A leucine on a β-strand, flanked by an arginine and an aspartate, lies in the middle of the binding site on this target, a STAS/SEC14 domain-containing protein from Paraglaciecola. The binder is a 77-residue minibinder, and each mutant is compared with the running best, which at first is the starting design. All structures and outcomes here are computed predictions, and none has been tested experimentally.

Target sequence: MIFTQHHRLDLTNKVVIVEAVGHVEHVDNMEIVLKKAINLAHVHNLKGILLDLSEVELSYDNVRLMDILLRMRDEDWLGLLRVARLLPKVDLGHTHALIADISQKFSLPIRNFESKSKAIAWLLYNYER

Starting binder sequence: SDGPDDTIEILSVKEDDKKAEVELEVTIDGKKRKAKVKPLKADATEEKDKEYAKKLKGFTPEQASTIVKSAFLIVPN

A model of the two together, with the target as the first chain:
């Protein structure tokens, strides 16, 4: 299955938007996409990342997923950034829930949303996590 | 808020081992314009954004710098 992605900067709302489509079997591809978004956000002093996965199917290895989230925490990839993950309407796997659970345990500001407007609202709010 | 958001969208990236071509769509004050940046990969790790920004016509210096910085970040080293 073909995996495509597009990056867009919303300078008004101070967010990077990633729109992805397809089937992701290799978590390394998502890591590359996320790192580009993080770098764009830091250089332009943006506040958050909207990761639009509404048309994405994930089939990652859980061990590799844990490794990425651990490195993200230990190496402080996000700094003050937040990551809102916009989910597909139908999610038949456990991967998105696992990412949310690990992120909470690692105190990473990564949250899942079913609504784009709620995701953007969370990215723009100034609050502690 | 009044009017559409200001945005930079990365439309495409073409590359080989020495160079890239990045096409962007820039929306500022409701005006959409396309920009193309052709960085040498050797330049992506240097502060040559002003040299590339001078090649972008129709943008203010600040706009051109922002566009060039975005293009350099999307190109892998």
């Amino acid at each position: 299955m073909i995996f495509t992605q597009h990056h867009r900067l919303d300078l008004t709302n101070k967010v990077v938007i990633v729109e992805a489509v397809g089937h992701v079997e290799h978590v390394d591809n998502m890591e590359i996409v996320l790192k580009k978004a993080i770098n764009l956000a830091h250089v332009h002093n943006l506040k958050g990342i909207l990761l639009d996965l509404s048309e994405v199917e994930l089939s990652y290895d859980n061990v590799r997923l844990m490794d990425i989230l651990l490195r993200m925490r230990d190496e402080d990839w996000l700094g003050l950034l937040r990551v809102a993950r916009l989910l597909p309407k139908v999610d038949l796997g456990h991967t998105h829930a696992l990412i949310a659970d690990i992120s909470q345990k690692f105190s990473l500001p990564i949250r899942n949303f079913e609504s784009k407007s709620k995701a953007i609202a969370w990215l723009l709010y100034n609050y502690e996590r | 808020s009044d009017g559409p958001d200001d945005t930079i969208e990365i439309l495409s990236v073409k590359e080989d081992d020495k160079k890239a071509e990045v096409e962007l769509e820039v929306t500022i004050d409701g005006k959409k314009r396309k920009a193309k940046v052709k960085p040498l990969k050797a330049d992506a790790t240097e502060e040559k954004d002003k040299e590339y920004a001078k090649k972008l016509k129709g943008f203010t210096p600040e706009q051109a710098s922002t566009i060039v910085k975005s293009a350099f970040l999307i190109v892998p080293n």

The binder's first strand pairs with the target's strand and the loop after it: binder D6, I8 and I10 make backbone hydrogen bonds with target L11, L9 and H7, respectively. The binder's second helix sets T66, S70, L73 and I74 against a helical surface of the target made up of K36, N39, L40, V43 and H44.

## Mutant 1: T7K

As long as T7K is included, the binder is predicted to underperform the running best. Binder T7, on the first strand, rests against target D10. A lysine might seem a natural partner for that aspartate, but the mutant cannot be placed reliably on the target, so there is no evidence of a salt bridge. Losing threonine's β-branching, which favors strands, may be part of the cost. T7 stays.

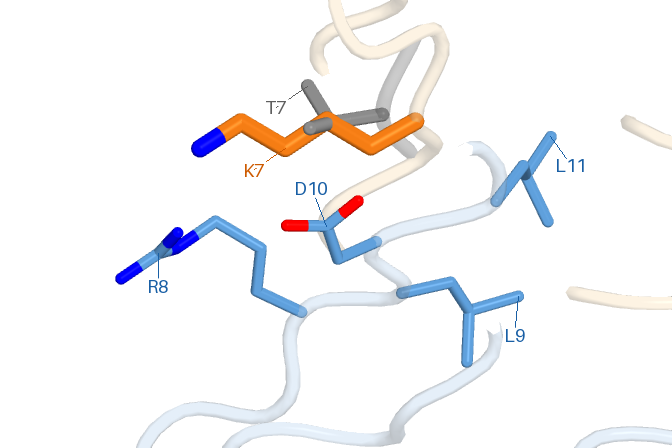
T7K laid onto the earlier design's pose, with the old side chain in gray, the new one in orange, and target R8, L9, D10 and L11 in blue. Each close-up shows one of several predicted models, with close polar atoms joined by dashes; the text follows the consensus of the predictions, so the two can differ.

## Mutant 2: I8K

What happens to predicted binding with I8K is that it drops steeply. Binder I8 pairs its backbone with target L9 while its side chain lies against L9 and L11. With lysine there, no dependable bound arrangement emerges. The likely problem is a charged group next to two leucines, which offer it no polar partner. I8 is retained.

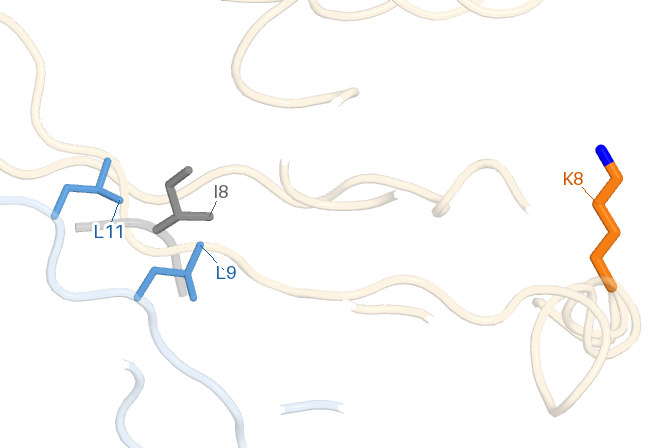
I8K laid onto the earlier design's pose, beside target L9 and L11.

## Mutant 3: S70W

If S70W were made, binding would be expected to suffer badly. Binder S70, on the second helix, hydrogen-bonds to target H44. The tryptophan mutant's position on the target is uncertain, so its contacts cannot be read. A bulky ring probably does not fit where a small hydroxyl met the histidine, and the substitution is dropped.

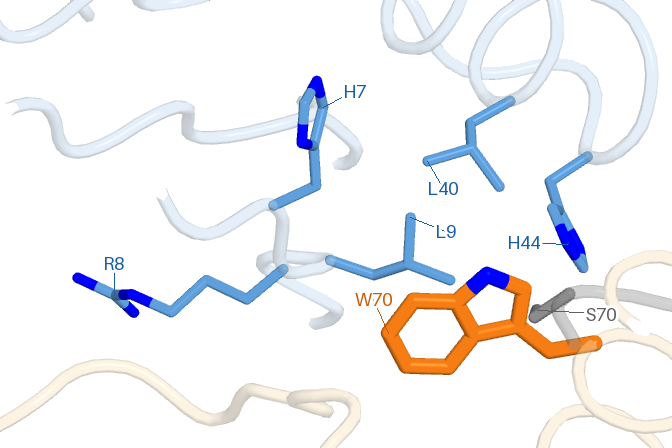
S70W with target H7, R8, L9, L40 and H44.

## Mutant 4: D5I

The D5I mutant is predicted to engage the target far more strongly than the running best does. Binder D5, in the loop before the first strand, touches target D10 and T12 and hydrogen-bonds to N13, but it holds its negative charge close to that of D10. Isoleucine gives up these contacts and settles against target L11.

Nearby, binder D6 gains a side-chain hydrogen bond to target T12 in place of one involving the backbone, binder E9 gains a hydrogen bond and contact with target H6, and binder T7 eases off target D10. Relief of charge repulsion and the new hydrophobic contact plausibly both contribute. D5I is carried forward.

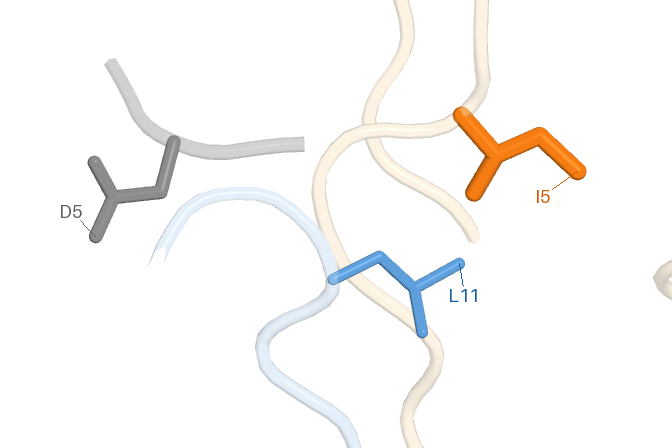
D5I beside target L11, with the old binder laid onto the new pose.

## Mutant 5: E9D

With E9D included, the binder is expected to outbind the running best. Binder E9, on the first strand, hydrogen-bonds to target H6 and lies against H6 and R8. Aspartate keeps the hydrogen bond and the R8 contact with the same charge and one methylene fewer. No new contact explains the gain, though a shorter side chain may have less freedom to lose on binding. The running best is now D5I/E9D.

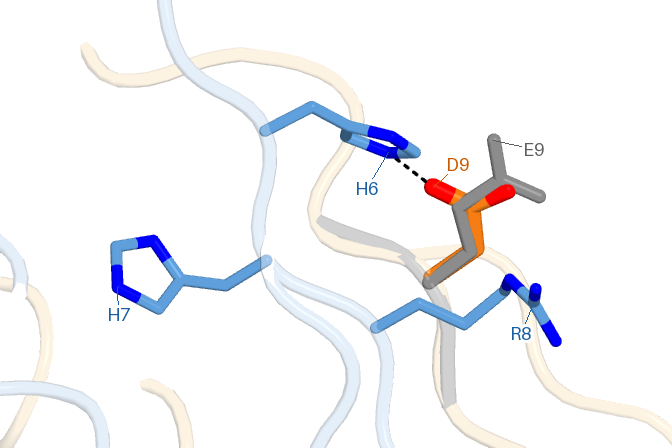
E9D with target H6, H7 and R8.

## Mutant 6: D6L

With D6L, predicted binding goes down sharply. Binder D6 makes backbone hydrogen bonds with target L11 and T12, and its side chain also bonds to T12. Leucine keeps only the L11 pairing, and further along the strand, binder D9 and I10 lose their hydrogen bonds to target H6. A purely hydrophobic side chain may be poorly suited to this polar spot, though the lost bonds need not be the cause. D6 stays.

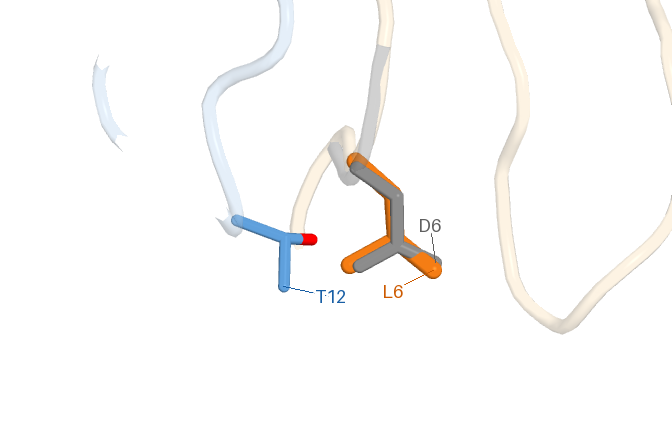
D6L next to target T12.

## Mutant 7: T7V

If T7V were made, predicted binding would be about unchanged. In the running best, binder T7 only grazes target L9 and D10. Valine leans on target R8, while binder D9 loses its hydrogen bond to target H6. Valine shares threonine's size and branching, which suggests that shape matters more here than the hydroxyl. The substitution is not carried forward.

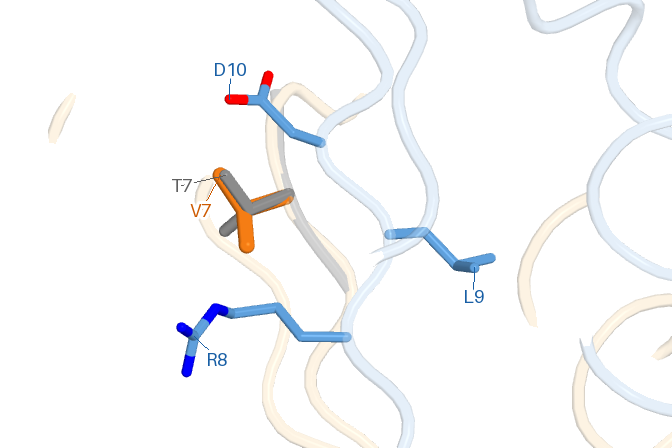
T7V with target R8, L9 and D10.

## Mutant 8: T7R

The T7R mutant is modelled as engaging the target less strongly than the running best. Like threonine, arginine only skims target L9 and D10, and it forms no salt bridge. The bond from binder D9 to target H6 disappears, but it does so with valine too, at no evident cost. Together with T7K, this suggests that a compact, branched residue suits the position better than a long, positive one. T7 remains.

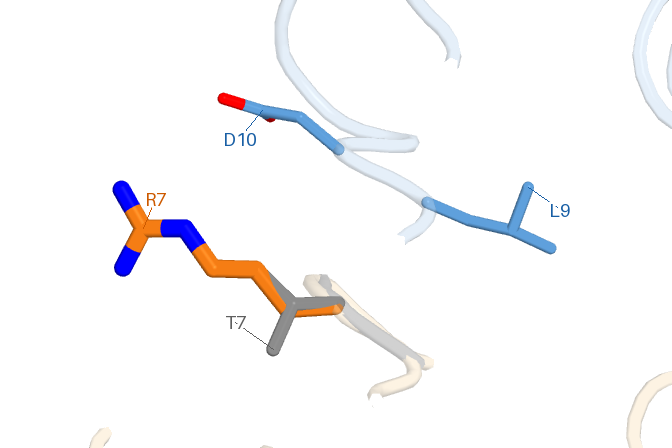
T7R beside target L9 and D10.

## Mutant 9: T66Y

As long as it carries T66Y, the binder is predicted to fall far short of the running best. Binder T66, on the second helix, sits against target H44, and tyrosine does the same. The contacts do not account for so large a loss, although the ring may be too bulky for the place where the helices meet. T66 is kept.

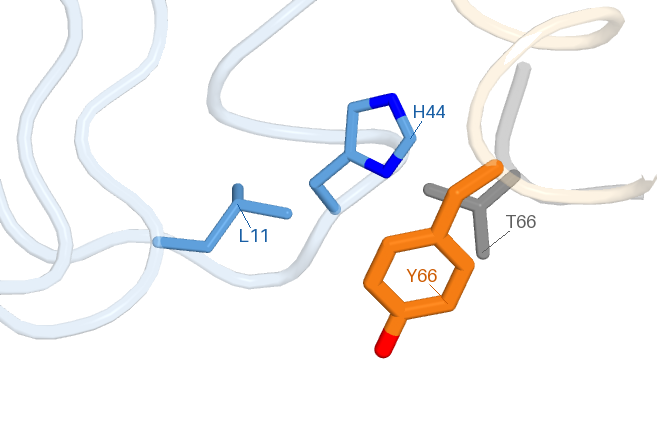
T66Y with target L11 and H44.

## Mutant 10: I8M

What happens to computed binding with I8M is that it more or less stays put. Methionine preserves the backbone pairing with target L9 but lacks isoleucine's close side-chain contacts with L9 and L11. That exact fit therefore seems dispensable, provided a sizeable hydrophobic residue that suits a strand faces the leucines. The running best keeps I8.

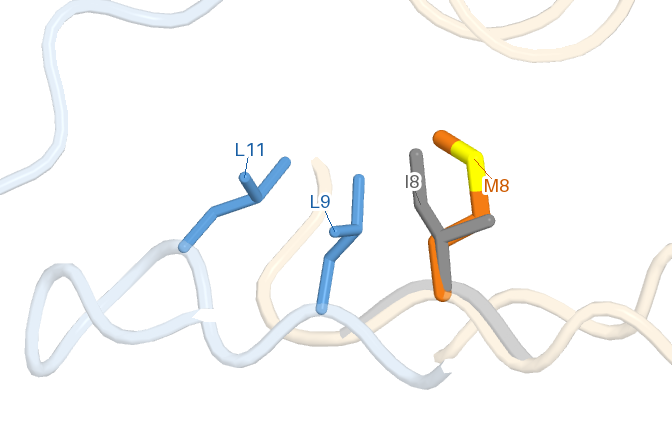
I8M beside target L9 and L11.

## Mutant 11: I8T

If I8T were made, binding would be expected to weaken severely. Isoleucine's contacts with target L9 and L11 give way to a complex too uncertain to interpret. Threonine is also β-branched, so strand preference alone appears insufficient at binder position 8. It is probably too small and polar for the leucine patch, and it is not adopted.

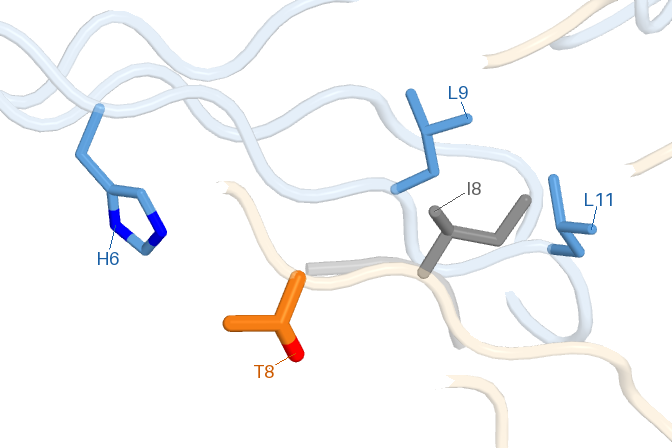
I8T laid onto the earlier design's pose, with target H6, L9 and L11.

## Mutant 12: I10H

The I10H mutant is predicted to hold the target far less strongly than the running best does. Histidine retains binder I10's backbone hydrogen bonds to target H6 and H7, as well as its contact with H7. Elsewhere, binder D9 gains contact with target H6, and binder I74 loses contact with target H7. One reading is that the two isoleucines, one from the strand and one from the helix, enclose H7 together, and that a polar ring disturbs this arrangement. I10 stays.

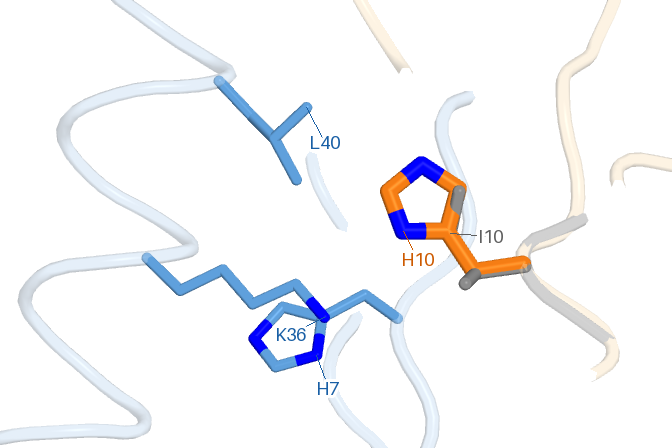
I10H with target H7, K36 and L40.

## Mutant 13: L73A

With L73A in place, the binder is predicted to outbind the running best. Binder L73, on the second helix, lies against target N39, L40 and V43. Alanine still reaches all three and adds a backbone hydrogen bond to N39, while binder I74 loses its backbone bond to target K36. The smaller side chain may let the helices sit together more comfortably. The running best becomes D5I/E9D/L73A.

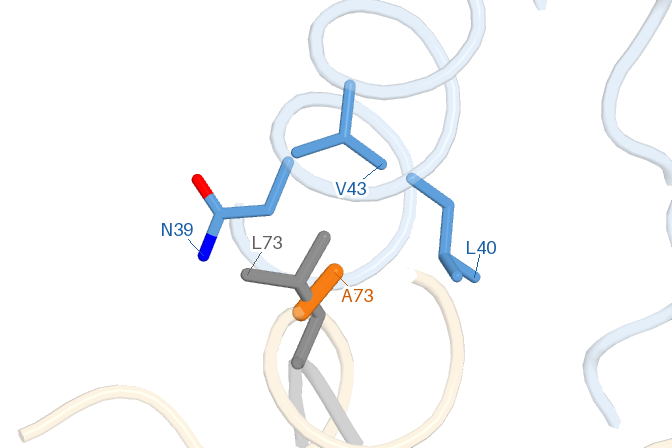
L73A with target N39, L40 and V43.

## Mutant 14: S70I

What S70I does to predicted binding is bring it down. Isoleucine trades serine's hydrogen bond to target H44 for nonpolar contact with L9 and H44. Binder D9 gains a salt bridge with target R8, but binder I8 loses its side-chain contact with target L9, as does binder A73 with target N39. Alongside S70W, this suggests that larger residues both forfeit the hydrogen bond and crowd their neighbors. S70 is retained.

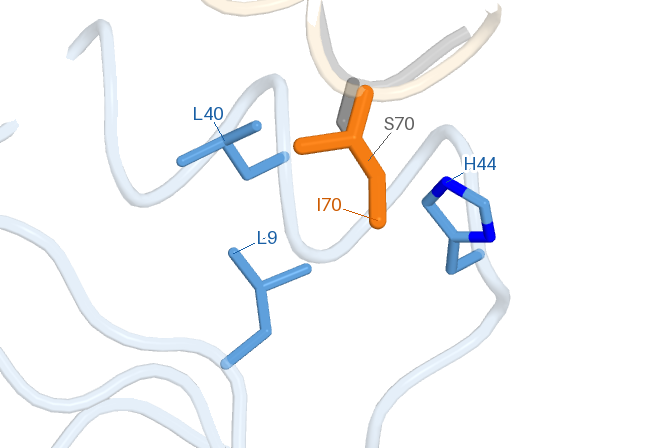
S70I with target L9, L40 and H44.

## Mutant 15: D16G

If D16G were made, modelled binding would be essentially untouched. Binder position 16 lies further along the first strand, where neither aspartate nor glycine makes lasting contact with the target. At the interface, binder D9 gains a salt bridge with target R8, and binder A73 loses its hydrogen bond to target N39. The outcome fits a position outside the site, and the substitution is left out.

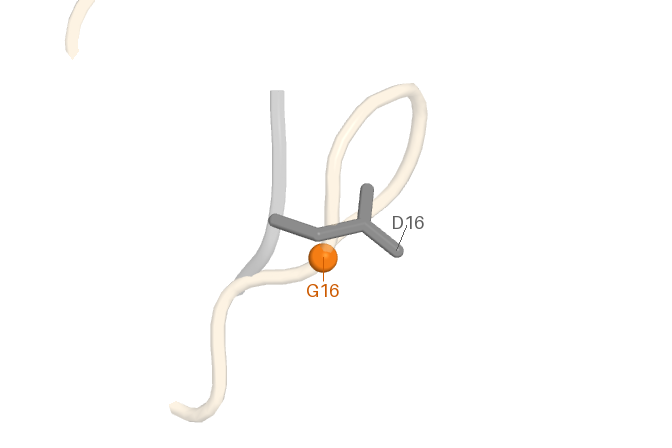
D16G, with no target residue near enough to be drawn.

## Mutant 16: D9Y

The D9Y mutant is expected to engage the target about as strongly as the running best. Binder D9 hydrogen-bonds to target H6 and rests against H6 and R8, and tyrosine reproduces all of this. Neither a negative charge nor a short side chain therefore seems essential at this position. D9 stays.

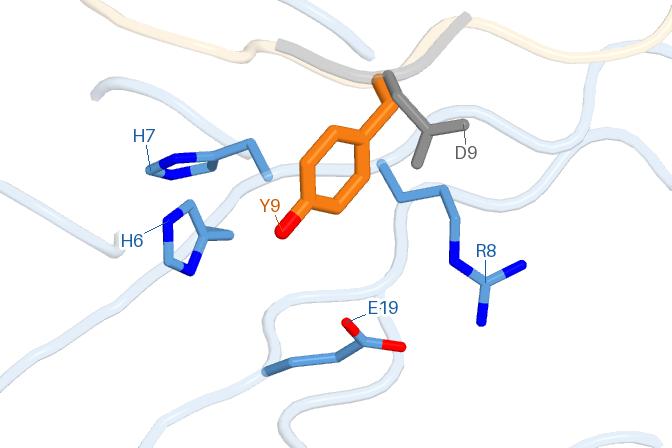
D9Y with target H6, H7, R8 and E19.

## Mutant 17: D6R

As long as D6R is included, the binder is predicted to track the running best closely. Arginine keeps the backbone pairing with target L11 and loses the bonds to T12, while binder D9 exchanges its hydrogen bond to target H6 for a salt bridge with R8. D6L loses the T12 bonds too, so their loss alone cannot explain its outcome. Position 6 may simply need a polar residue, of either charge. D6 is kept.

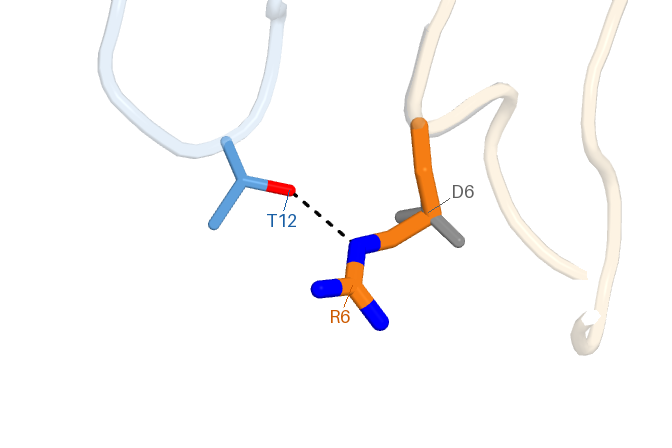
D6R next to target T12.

## Mutant 18: I8P

With I8P, computed binding goes down steeply. Proline still touches target L9 and L11 and keeps a backbone hydrogen bond with L9. It has no amide hydrogen, however, so it can only accept such a bond, and its ring fits poorly in a paired strand. Binder I5 loses contact with target L11, and binder D6 comes near the like charge of target D10, both consistent with a distorted strand. I8 remains.

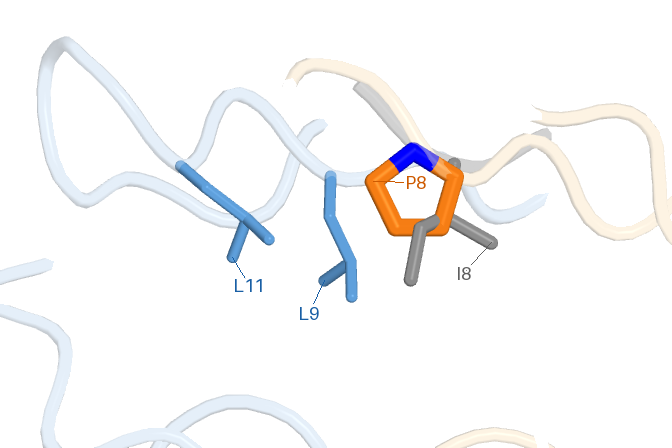
I8P beside target L9 and L11.

## What the target wants from a binder

The best design overall is D5I/E9D/L73A. It is predicted to bind far better than the starting design, and its interface is modelled with confidence.

Final binder sequence: SDGPIDTIDILSVKEDDKKAEVELEVTIDGKKRKAKVKPLKADATEEKDKEYAKKLKGFTPEQASTIVKSAFAIVPN

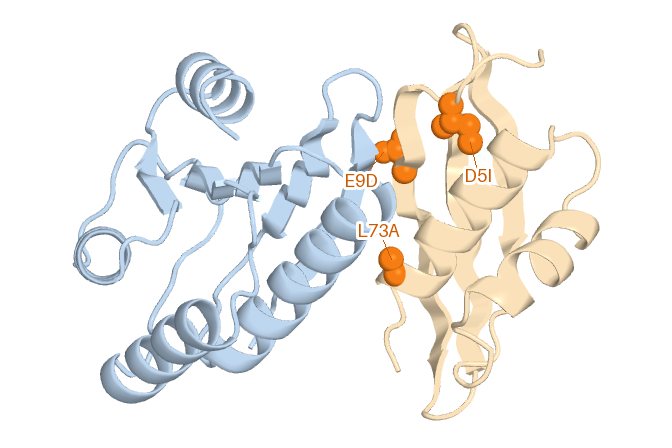
The whole final complex, with the target in pale blue, the binder in pale orange, and the side chains of D5I/E9D/L73A as orange spheres.

The predictions favor a binder strand whose positions 6, 8 and 10 pair with the backbone of target L11, L9 and H7. They favor hydrophobic side chains along this stretch: isoleucine at binder position 5 against target L11, isoleucine or methionine at 8 facing the leucines, and isoleucine at 10 against target H7. The binder positions in between allow some choice, with aspartate or arginine at 6, threonine or valine at 7, and aspartate or tyrosine at 9.

On the binder helix, the predictions favor small residues: threonine at 66 and a hydrogen-bonding serine at 70 against target H44, and alanine at 73 against target N39, L40 and V43. Binder I74 contacts target H7, K36 and L40, though no mutant tests it.

The binder features predicted to be worth avoiding are an aspartate at 5 near target D10, leucine at 6, long positive side chains at 7, polar residues or proline at 8, histidine at 10, and added bulk at 66 or 70.